The target is a peptidoglycan binding-like domain-containing protein from Blastocatellia: MPYKQKIKDKRFSSHFSSGGETDTFWTLQDNVGYGYKNRWLDVMLVQFFLNKVARSKILEPDGLFGGKTWRAIKDYQTRWNCVADGMVTAAQGDSLISKKQGRVFTICYLNVDYFVLHRAYYDDLKKDPDLPSALCNHFTVDFDFNEN

The starting design is a 65-residue minibinder: MSFLELFKQFKQQGNKKAAKAMLKFLSHLIKELKKDADDDEESAEKLREALHVYFFLEAFIDENQ

In silico complex, binder last:
């Protein structure tokens, strides 16, 4: 179940501020990739972000992980010199860098790109008309922004 | 040479001093690019690249700490 979480890592939070709002990012409940749980809404959020940062519908945001989603993740990772393994780690707000690999997690870069390209929607994804209805319903019903 | 290519050279060379100096420059550049990024696609693309490099350099400096 994807959700909005506070960024506790000040190296990142200083660049996500939007005029007095909480420094937050959108993260996953569990990892996305081959061999992981691939929760329906986690996969859907990743597909949605990939489309929005590509500024084109490169994936059907159906929440189903497969070869097309894997390839799109891997292509994104390759372009931005991430660990290009086709998986998206469910990073938490206090750990946006993999200390083992010395690399920023892919979900953080997706948030950066979405913030830059679609700034008006970043604080409330429901404002984005491209947000899949299942995610929109999830964020509407589950109105609890986890601030703890 | 793009910022990503320059960053790869810093990581390969292990030069944390140069990386820290680049972070200061990038912080200033990012501030300036944010002023135009909502209205100018070229500025938005440069801002994306600058932020990606900034965070990659933060990770590089943090590596092996």
């Amino acid at each position: 179940m994807p959700y909005k979480q506070k960024i506790k890592d000040k190296r990142f939070s200083s660049h996500f501020s939007s005029g007095g709002e909480t420094d937050t990012f959108w993260t996953l409940q569990d990892n996305v990739g081959y061999g992981y749980k691939n929760r329906w809404l986690d996969v859907m959020l990743v597909q949605f972000f990939l489309n929005k940062v590509a500024r084109s519908k490169i994936l059907e945001p159906d929440g189903l992980f497969g070869g097309k989603t894997w390839r799109a993740i891997k292509d994104y990772q390759t372009r931005w010199n991430c660990v290009a393994d086709g998986m998206v780690t469910a990073a938490q707000g206090d750990s946006l860098i993999s200390k083992k690999q010395g690399r920023v997690f892919t979900i953080c870069y997706l948030n950066v790109d979405y913030f830059v390209l679609h700034r008006a929607y970043y604080d409330d994804l429901k404002k984005d008309p491209d947000l899949p209805s299942a995610l929109c319903n999830h964020f509407t019903v589950d109105f609890d922004f986890n601030e703890n | 040479m793009s910022f990503l290519e320059l960053f790869k050279q810093f990581k390969q060379q292990g030069n944390k001093k140069a990386a820290k100096a680049m972070l200061k420059f990038l912080s200033h550049l990012i501030k300036e690019l944010k002023k135009d990024a909502d209205d100018d696609e070229e500025s938005a693309e440069k801002l994306r690249e600058a932020l990606h490099v900034y965070f990659f350099l933060e990770a590089f400096i943090d590596e092996n700490q």

The site is largely helical. It includes the target's aromatic Phe12, His15, Trp80 and Tyr109, aliphatic Val112, Val116 and Leu117, acidic Asp113 and basic Arg11 and Arg79, with Arg55, Asn81 and the stretch from Ile97 to Val104 in loops. The binder meets it mainly through its third helix. All structures here, and all gains, losses and ties, come from computation rather than measurement.

What happens when the binder takes F55L and F56Q in its third helix? Predicted binding is improved, and both substitutions are kept. Phe55 lay against the target's Phe12, His15, Tyr109 and Val112, while the smaller Leu55 touches Phe12 and Val104. Phe56 packed on the target's Asn81 and Arg103, with a backbone hydrogen bond to Tyr109. Gln56 hydrogen-bonds to Asn81, Tyr109 and the backbone of Trp80. An amide seems to suit these polar partners, though either substitution could be behind the gain.

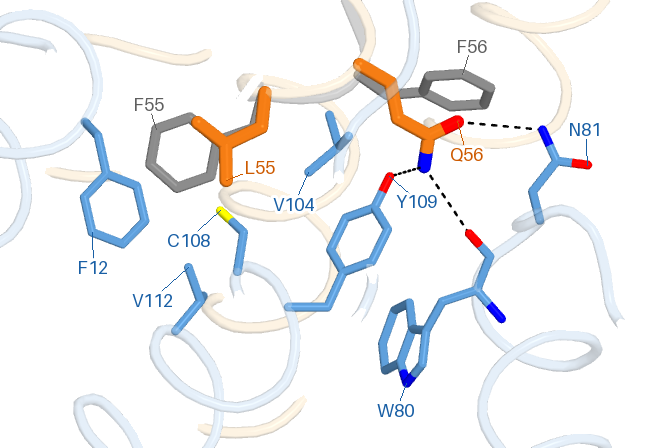
F55L and F56Q near the target's Phe12, Trp80, Asn81 and Tyr109, with old side chains gray, new ones orange and target residues blue. Throughout, dashed lines are the polar contacts of just the one model drawn; the text counts only contacts that most of the models share.

How does the best design so far respond to L55V, Q56I and E63V? The result is a large predicted loss. No reliable bound arrangement emerges, so the new contacts are unknown. Isoleucine cannot make the side-chain hydrogen bonds of Gln56, and Val55 may be too short to reach the target's Phe12. Glu63 had rested on the target's Gln101 and Gly102.

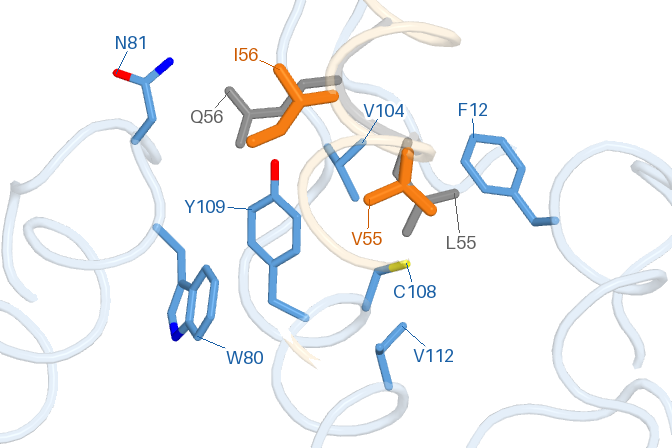
L55V and Q56I near the target's Phe12, Asn81 and Tyr109.

What follows from F7R, Y54F and A59I? Predicted binding is greatly reduced. Position 7 still only grazes the target's Asn81, and Phe54 sits on its His15 as the tyrosine did. Ile59 adds the target's Val104 to the alanine's contacts with Ile97, Gly102 and Arg103, while the binder's Leu4 and Lys8 leave Asn81. Bulk beside the target's loop may shift the binder.

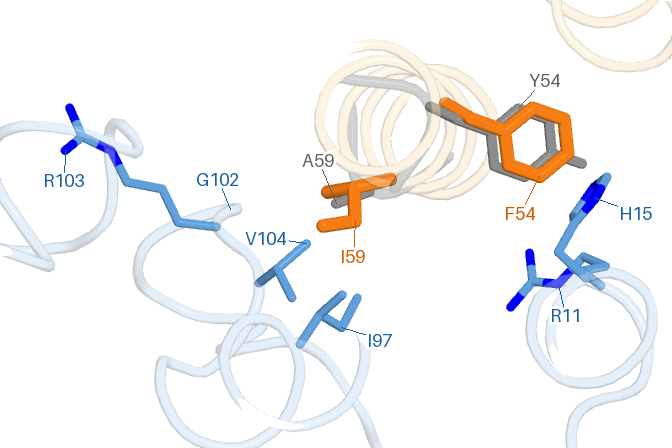
A59I and Y54F near the target's His15, Ile97, Gly102 and Arg103.

Where do R48Y and D62I lead? They bring a large predicted loss, and the complex cannot be modelled with confidence. The binder's Arg48 lay along the target's Trp80, Val116 and Leu117 and formed a salt bridge with Asp113, while its Asp62 paired with the target's Arg11. Neither replacement is charged, so the loss of these pairings is a likely cause.

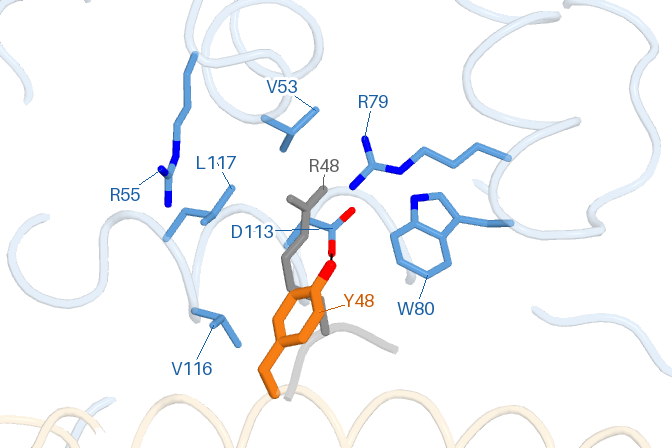
R48Y near the target's Trp80, Asp113, Val116 and Leu117.

How do F7L, S27N and E58R fare? Predicted binding is reduced. Leu7 gives up a marginal touch on the target's Asn81, and Asn27, in the second helix, hydrogen-bonds to the target's His15, which the serine only brushed. Arg58 packs on the target's Arg11 as the glutamate did, but now sets one positive charge beside another, which may outweigh the new bond.

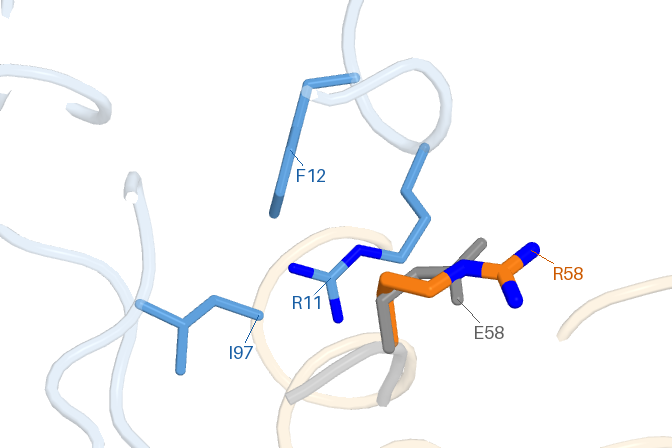
E58R near the target's Arg11, Phe12 and Ile97.

What is the effect of F7Q, A44Y and R48L? This step gives a predicted loss. Gln7 stays at the margin, and Tyr44 covers the target's Val116 and Leu117, which alanine scarcely reached. Leu48 preserves the arginine's packing but not its salt bridge to the target's Asp113, and the binder's Gln56 loses its bond to Asn81. Added nonpolar contact apparently cannot replace these polar links.

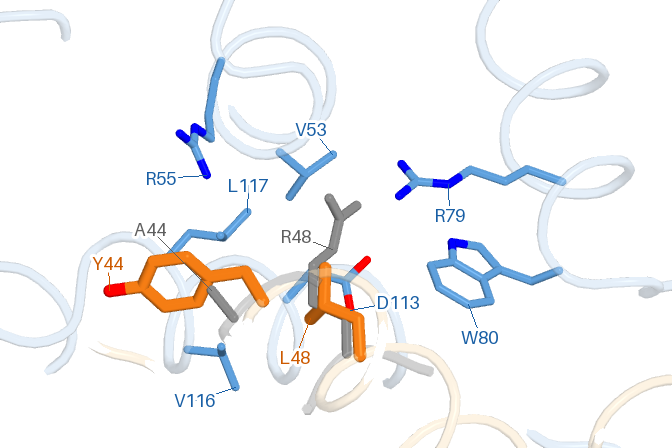
R48L and A44Y near the target's Asp113, Val116 and Leu117.

What do L47W and Q56L do? Predicted binding falls sharply. Trp47 extends from the leucine's partner, the target's Val116, to Phe115 and Arg119. Leu56 still lies on the target's Tyr109 but has none of the glutamine's hydrogen bonds. This fits a need for an amide at 56, although the bulky tryptophan may share the blame.

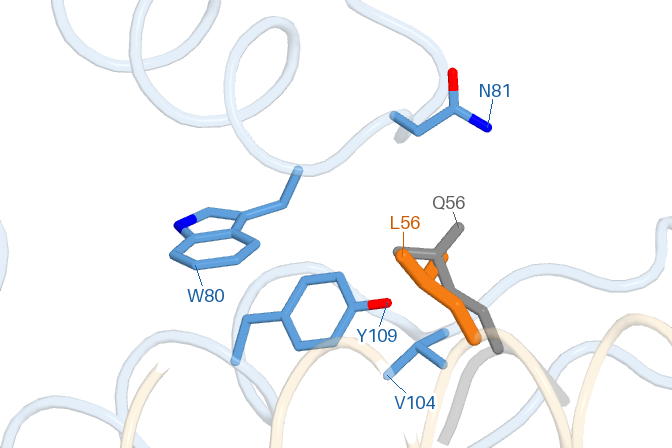
Q56L near the target's Trp80, Asn81 and Tyr109.

How does the design take A44W, E45V and N64Q? The predicted loss is large. Trp44 settles on the target's Val116 and Leu117 while the binder's Arg48 leaves them, suggesting competition for one surface. Val45 forfeits the glutamate's salt bridges to the target's Arg55 and Arg79. Near the binder's end, Gln64 loses faint contact with the target's Lys99 and Lys100.

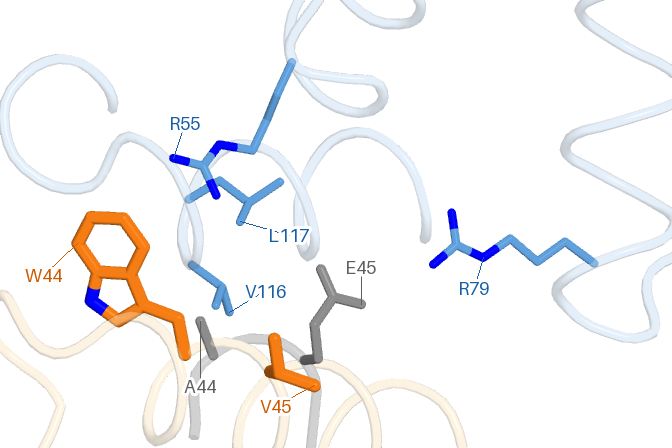
A44W and E45V near the target's Arg55, Arg79, Val116 and Leu117.

What comes of K8L, R48Q and Y54R? Predicted binding is much reduced. Leu8 touches the target's Asn81 as the lysine did, and Arg54 stays on its His15 while adding a hydrogen bond to Ser14. Gln48 hydrogen-bonds to the target's Asp113 but has no charge and no longer covers Val116 or Leu117. It may be a poor substitute for arginine, though it is not tested alone.

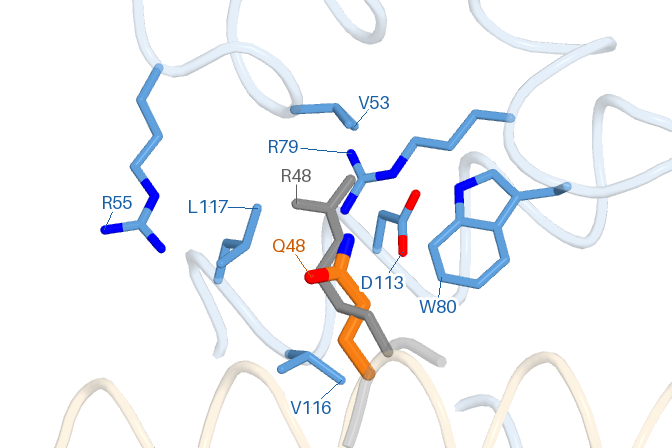
R48Q near the target's Trp80, Asp113, Val116 and Leu117.

What about L4W and R48W? A large predicted loss follows, with no dependable placement of the binder. Leu4, in the first helix, had touched the target's Asn81. Either large ring might be hard to accommodate, and Trp48 cannot form a salt bridge with the target's Asp113.

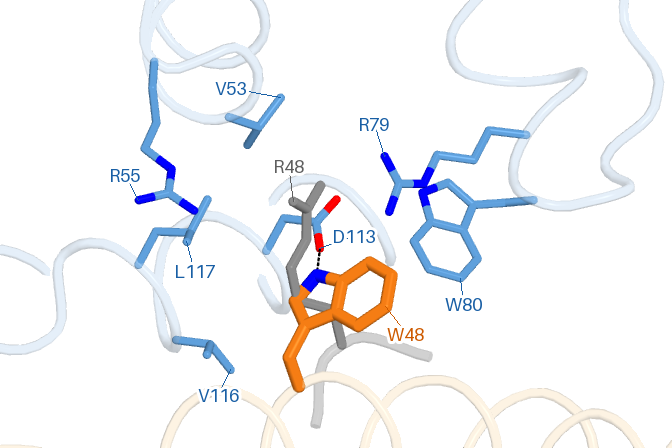
R48W near the target's Trp80, Asp113 and Val116.

What results from I30A, E58D and N64K? Predicted binding is about unchanged, and the best design so far stays in place. Ala30 gives up most of the isoleucine's contact with the target's His15, whereas Asp58 adds a salt bridge to its packing on the target's Arg11. Position 64 remains peripheral. These effects may cancel, or each may be small.

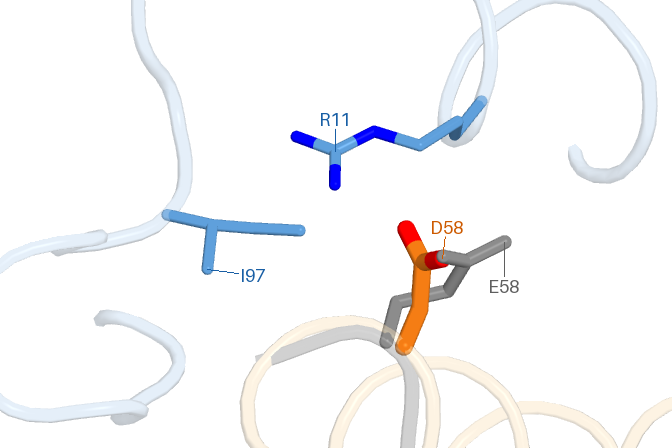
E58D near the target's Arg11 and Ile97.

How do I30M, Q56R and A59E work out? They produce a large predicted loss. Met30 keeps the contact with the target's His15. Glu59 forms a salt bridge with the target's Arg103 and hydrogen bonds to Tyr109 and the Val104 backbone. Arg56, however, loses the glutamine's hydrogen bonds and brings positive charge close to Arg103. Either that exchange or the added size at 59 could override the new bonds.

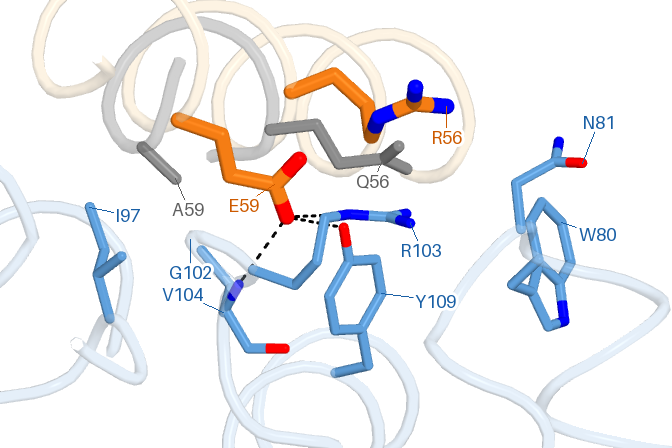
A59E and Q56R near the target's Asn81, Arg103, Val104 and Tyr109.

What happens with R48K, E49P and A59V? Predicted binding drops steeply. Lys48 retains the positive charge, yet loses the salt bridge to the target's Asp113 and the packing on Trp80. Pro49 touches Trp80 as the glutamate did, but proline tends to disrupt a helix, so lysine cannot be judged separately. Val59 lacks the alanine's contact with the target's Arg103.

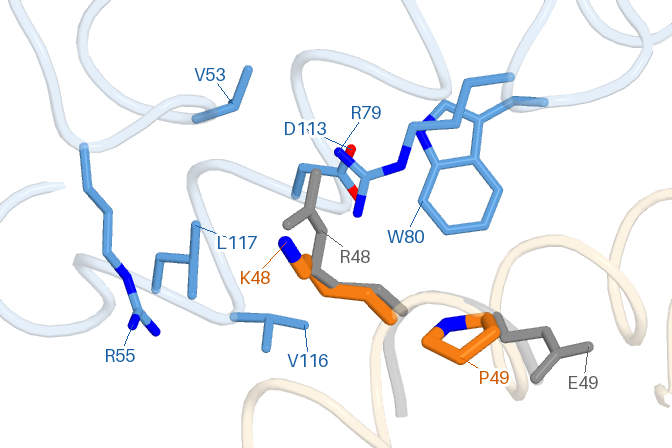
R48K and E49P near the target's Arg79, Trp80 and Asp113.

Where does the design stand after A44F, L47F and R48Y? It suffers a large predicted loss, and its position on the target is uncertain. The original side chains all lay at or near the target's Val116. Clustered rings may crowd that patch, and the salt bridge from position 48 is again impossible.

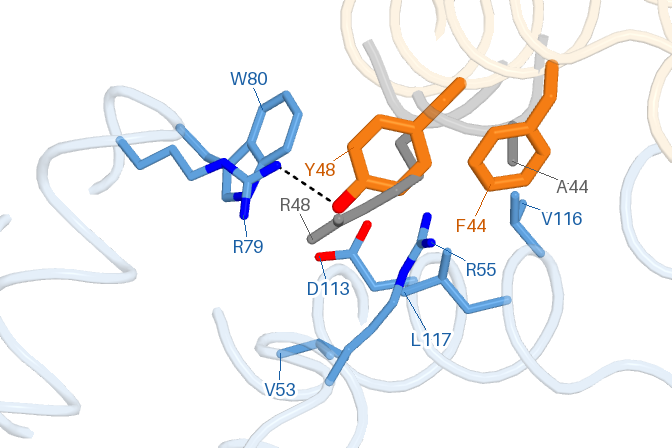
R48Y and A44F near the target's Asp113, Val116 and Leu117.

What do L4F, F7L and L51K bring? They give a predicted gain and are carried forward. Phe4 touches the target's Trp80 as well as the leucine's partner, Asn81, while Leu7 remains marginal. Leu51 packed on the target's His15 and Val112, and Lys51 lies along Val112 and Val116. The aromatic contact at 4 and lysine's long hydrocarbon stem are both plausible contributors. F7L also appeared in a losing step, so it is hard to credit.

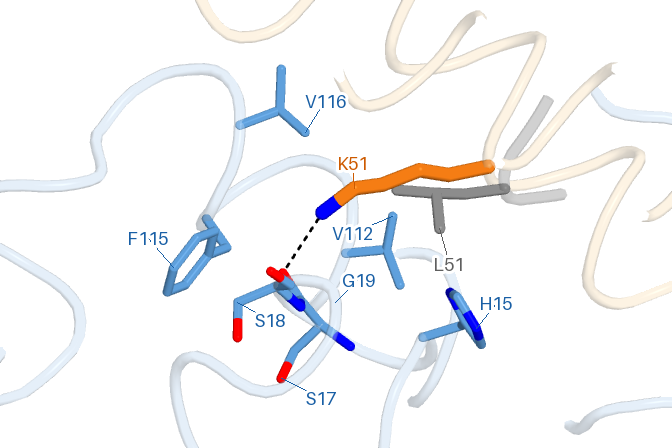
L51K near the target's His15, Val112 and Val116.

How do K34A, D38E and E58Q affect the best design so far? Predicted binding is improved, and all three are retained. In the second helix, Ala34 drops a faint contact with the target's Gly19, and position 38 trades a light touch on Val116 for one on Arg119. Position 58 moves from the target's Phe12 to Arg11, and the binder's Ala59 and Glu63 regain contact with Arg103 and Gly102, respectively. These small shifts do not clearly explain the gain.

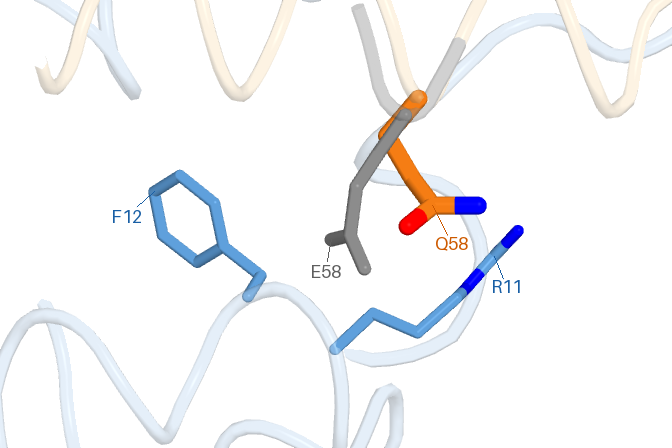
E58Q near the target's Arg11 and Phe12.

What is the result of K8N, E41D and Q58H? Predicted binding is essentially unchanged, so none is adopted. Asn8 hydrogen-bonds to the target's Asn81, where the lysine had no lasting contact. The shorter Asp41 keeps the salt bridge to the target's Arg55 but loses the packing, and His58 rests on Arg11 as the glutamine did.

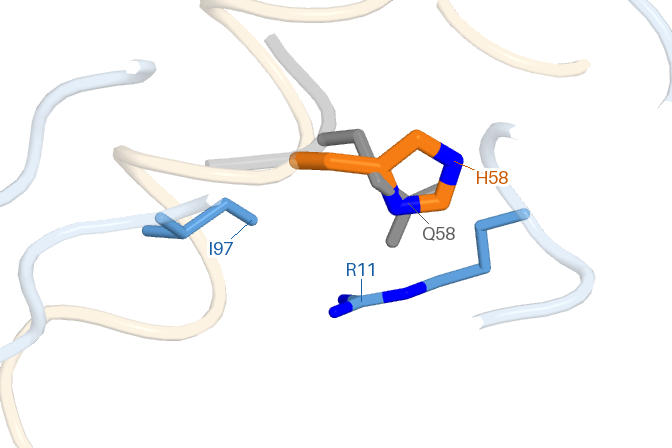
Q58H near the target's Arg11 and Ile97.

And what of S43V with Q58H? There is no clear predicted gain or loss, and the best design so far stands. Neither serine nor valine at 43 holds a contact with the target, and His58 again packs on the target's Arg11. Histidine and glutamine appear about interchangeable there.

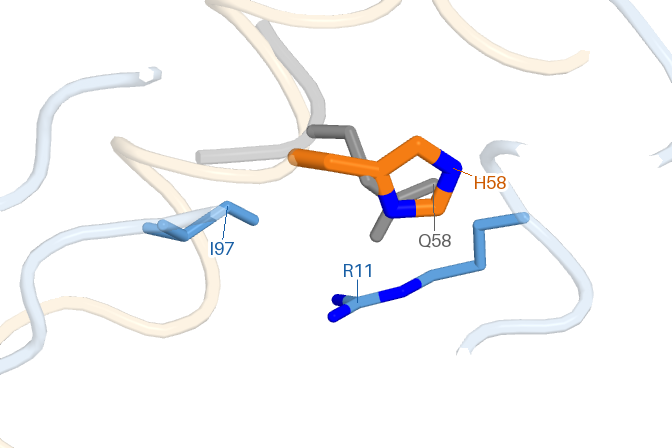
Q58H beside the target's Arg11 and Ile97.

What follows from L6Q, K51Y and E63K? Predicted binding is reduced. Position 6 stays off the interface. In this design Lys51 hydrogen-bonds to the backbone of the target's His15 and packs on His15, Val112 and Val116, and Tyr51 does the same. Lys63 adds the target's Gln101 to the glutamate's contact with Gly102. The binder's Gln56 loses its bond to Asn81, which may matter, but the contacts do not single out a substitution.

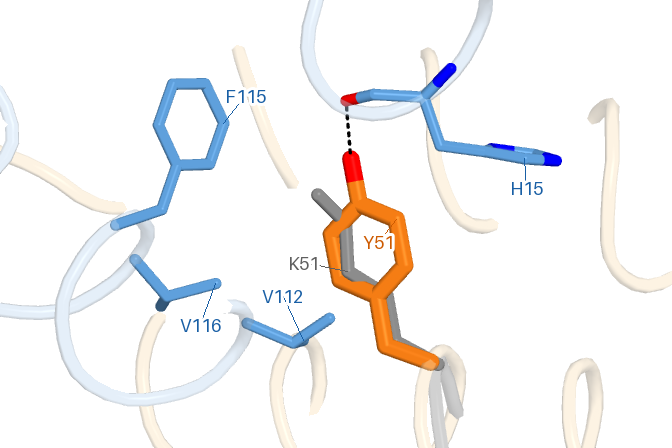
K51Y near the target's His15, Val112 and Val116.

The best design overall carries L4F, F7L, K34A, D38E, L51K, F55L, F56Q and E58Q. Its interface is modelled with confidence, and its predicted binding is greatly improved over the start.

Its sequence is: MSFFELLKQFKQQGNKKAAKAMLKFLSHLIKELAKDAEDDEESAEKLREAKHVYLQLQAFIDENQ

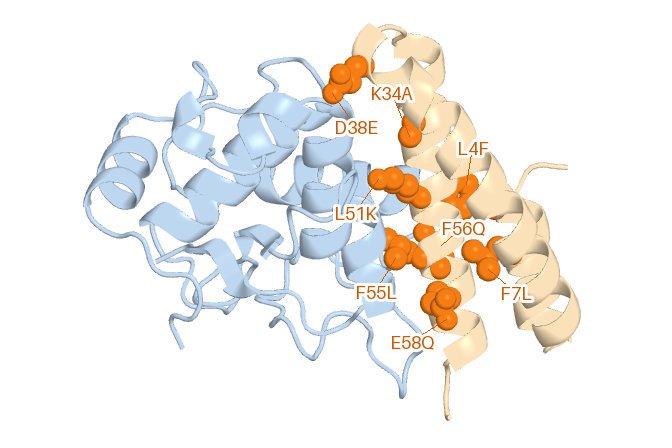
The final complex, with the target pale blue, the binder pale orange and side chains that differ from the start as orange spheres.

The predictions favor a binder whose third helix combines close packing with well-placed polar groups, although substitutions always came in groups and individual roles are inferred. Position 48 appears to need arginine, which packs across the target's Trp80, Val116 and Leu117 and pairs with Asp113. Position 56 favors glutamine, bonded to the target's Asn81, Tyr109 and Trp80 backbone. Every step replacing Arg48 or Gln56 gives a predicted loss.

Around them, the favored binder has His52 bonded to the target's Asp113, Leu47 on Val116, Lys51 and Tyr54 at His15, Leu55 on Phe12 and a small Ala59 against Gly102 and Arg103. Its Phe4 rests on the target's Trp80 and Asn81, and its acidic Glu41, Glu45 and Asp62 meet the target's Arg55, Arg79 and Arg11, respectively. Position 58 accepts acidic or neutral polar side chains.

The predictions argue against large rings at 44, 47 and 48, anything bulkier than alanine at 59, arginine at 56 or 58 beside the target's own arginines, and proline within the binding helix. Extra contacts repeatedly fail to improve predicted binding when the central polar links are given up.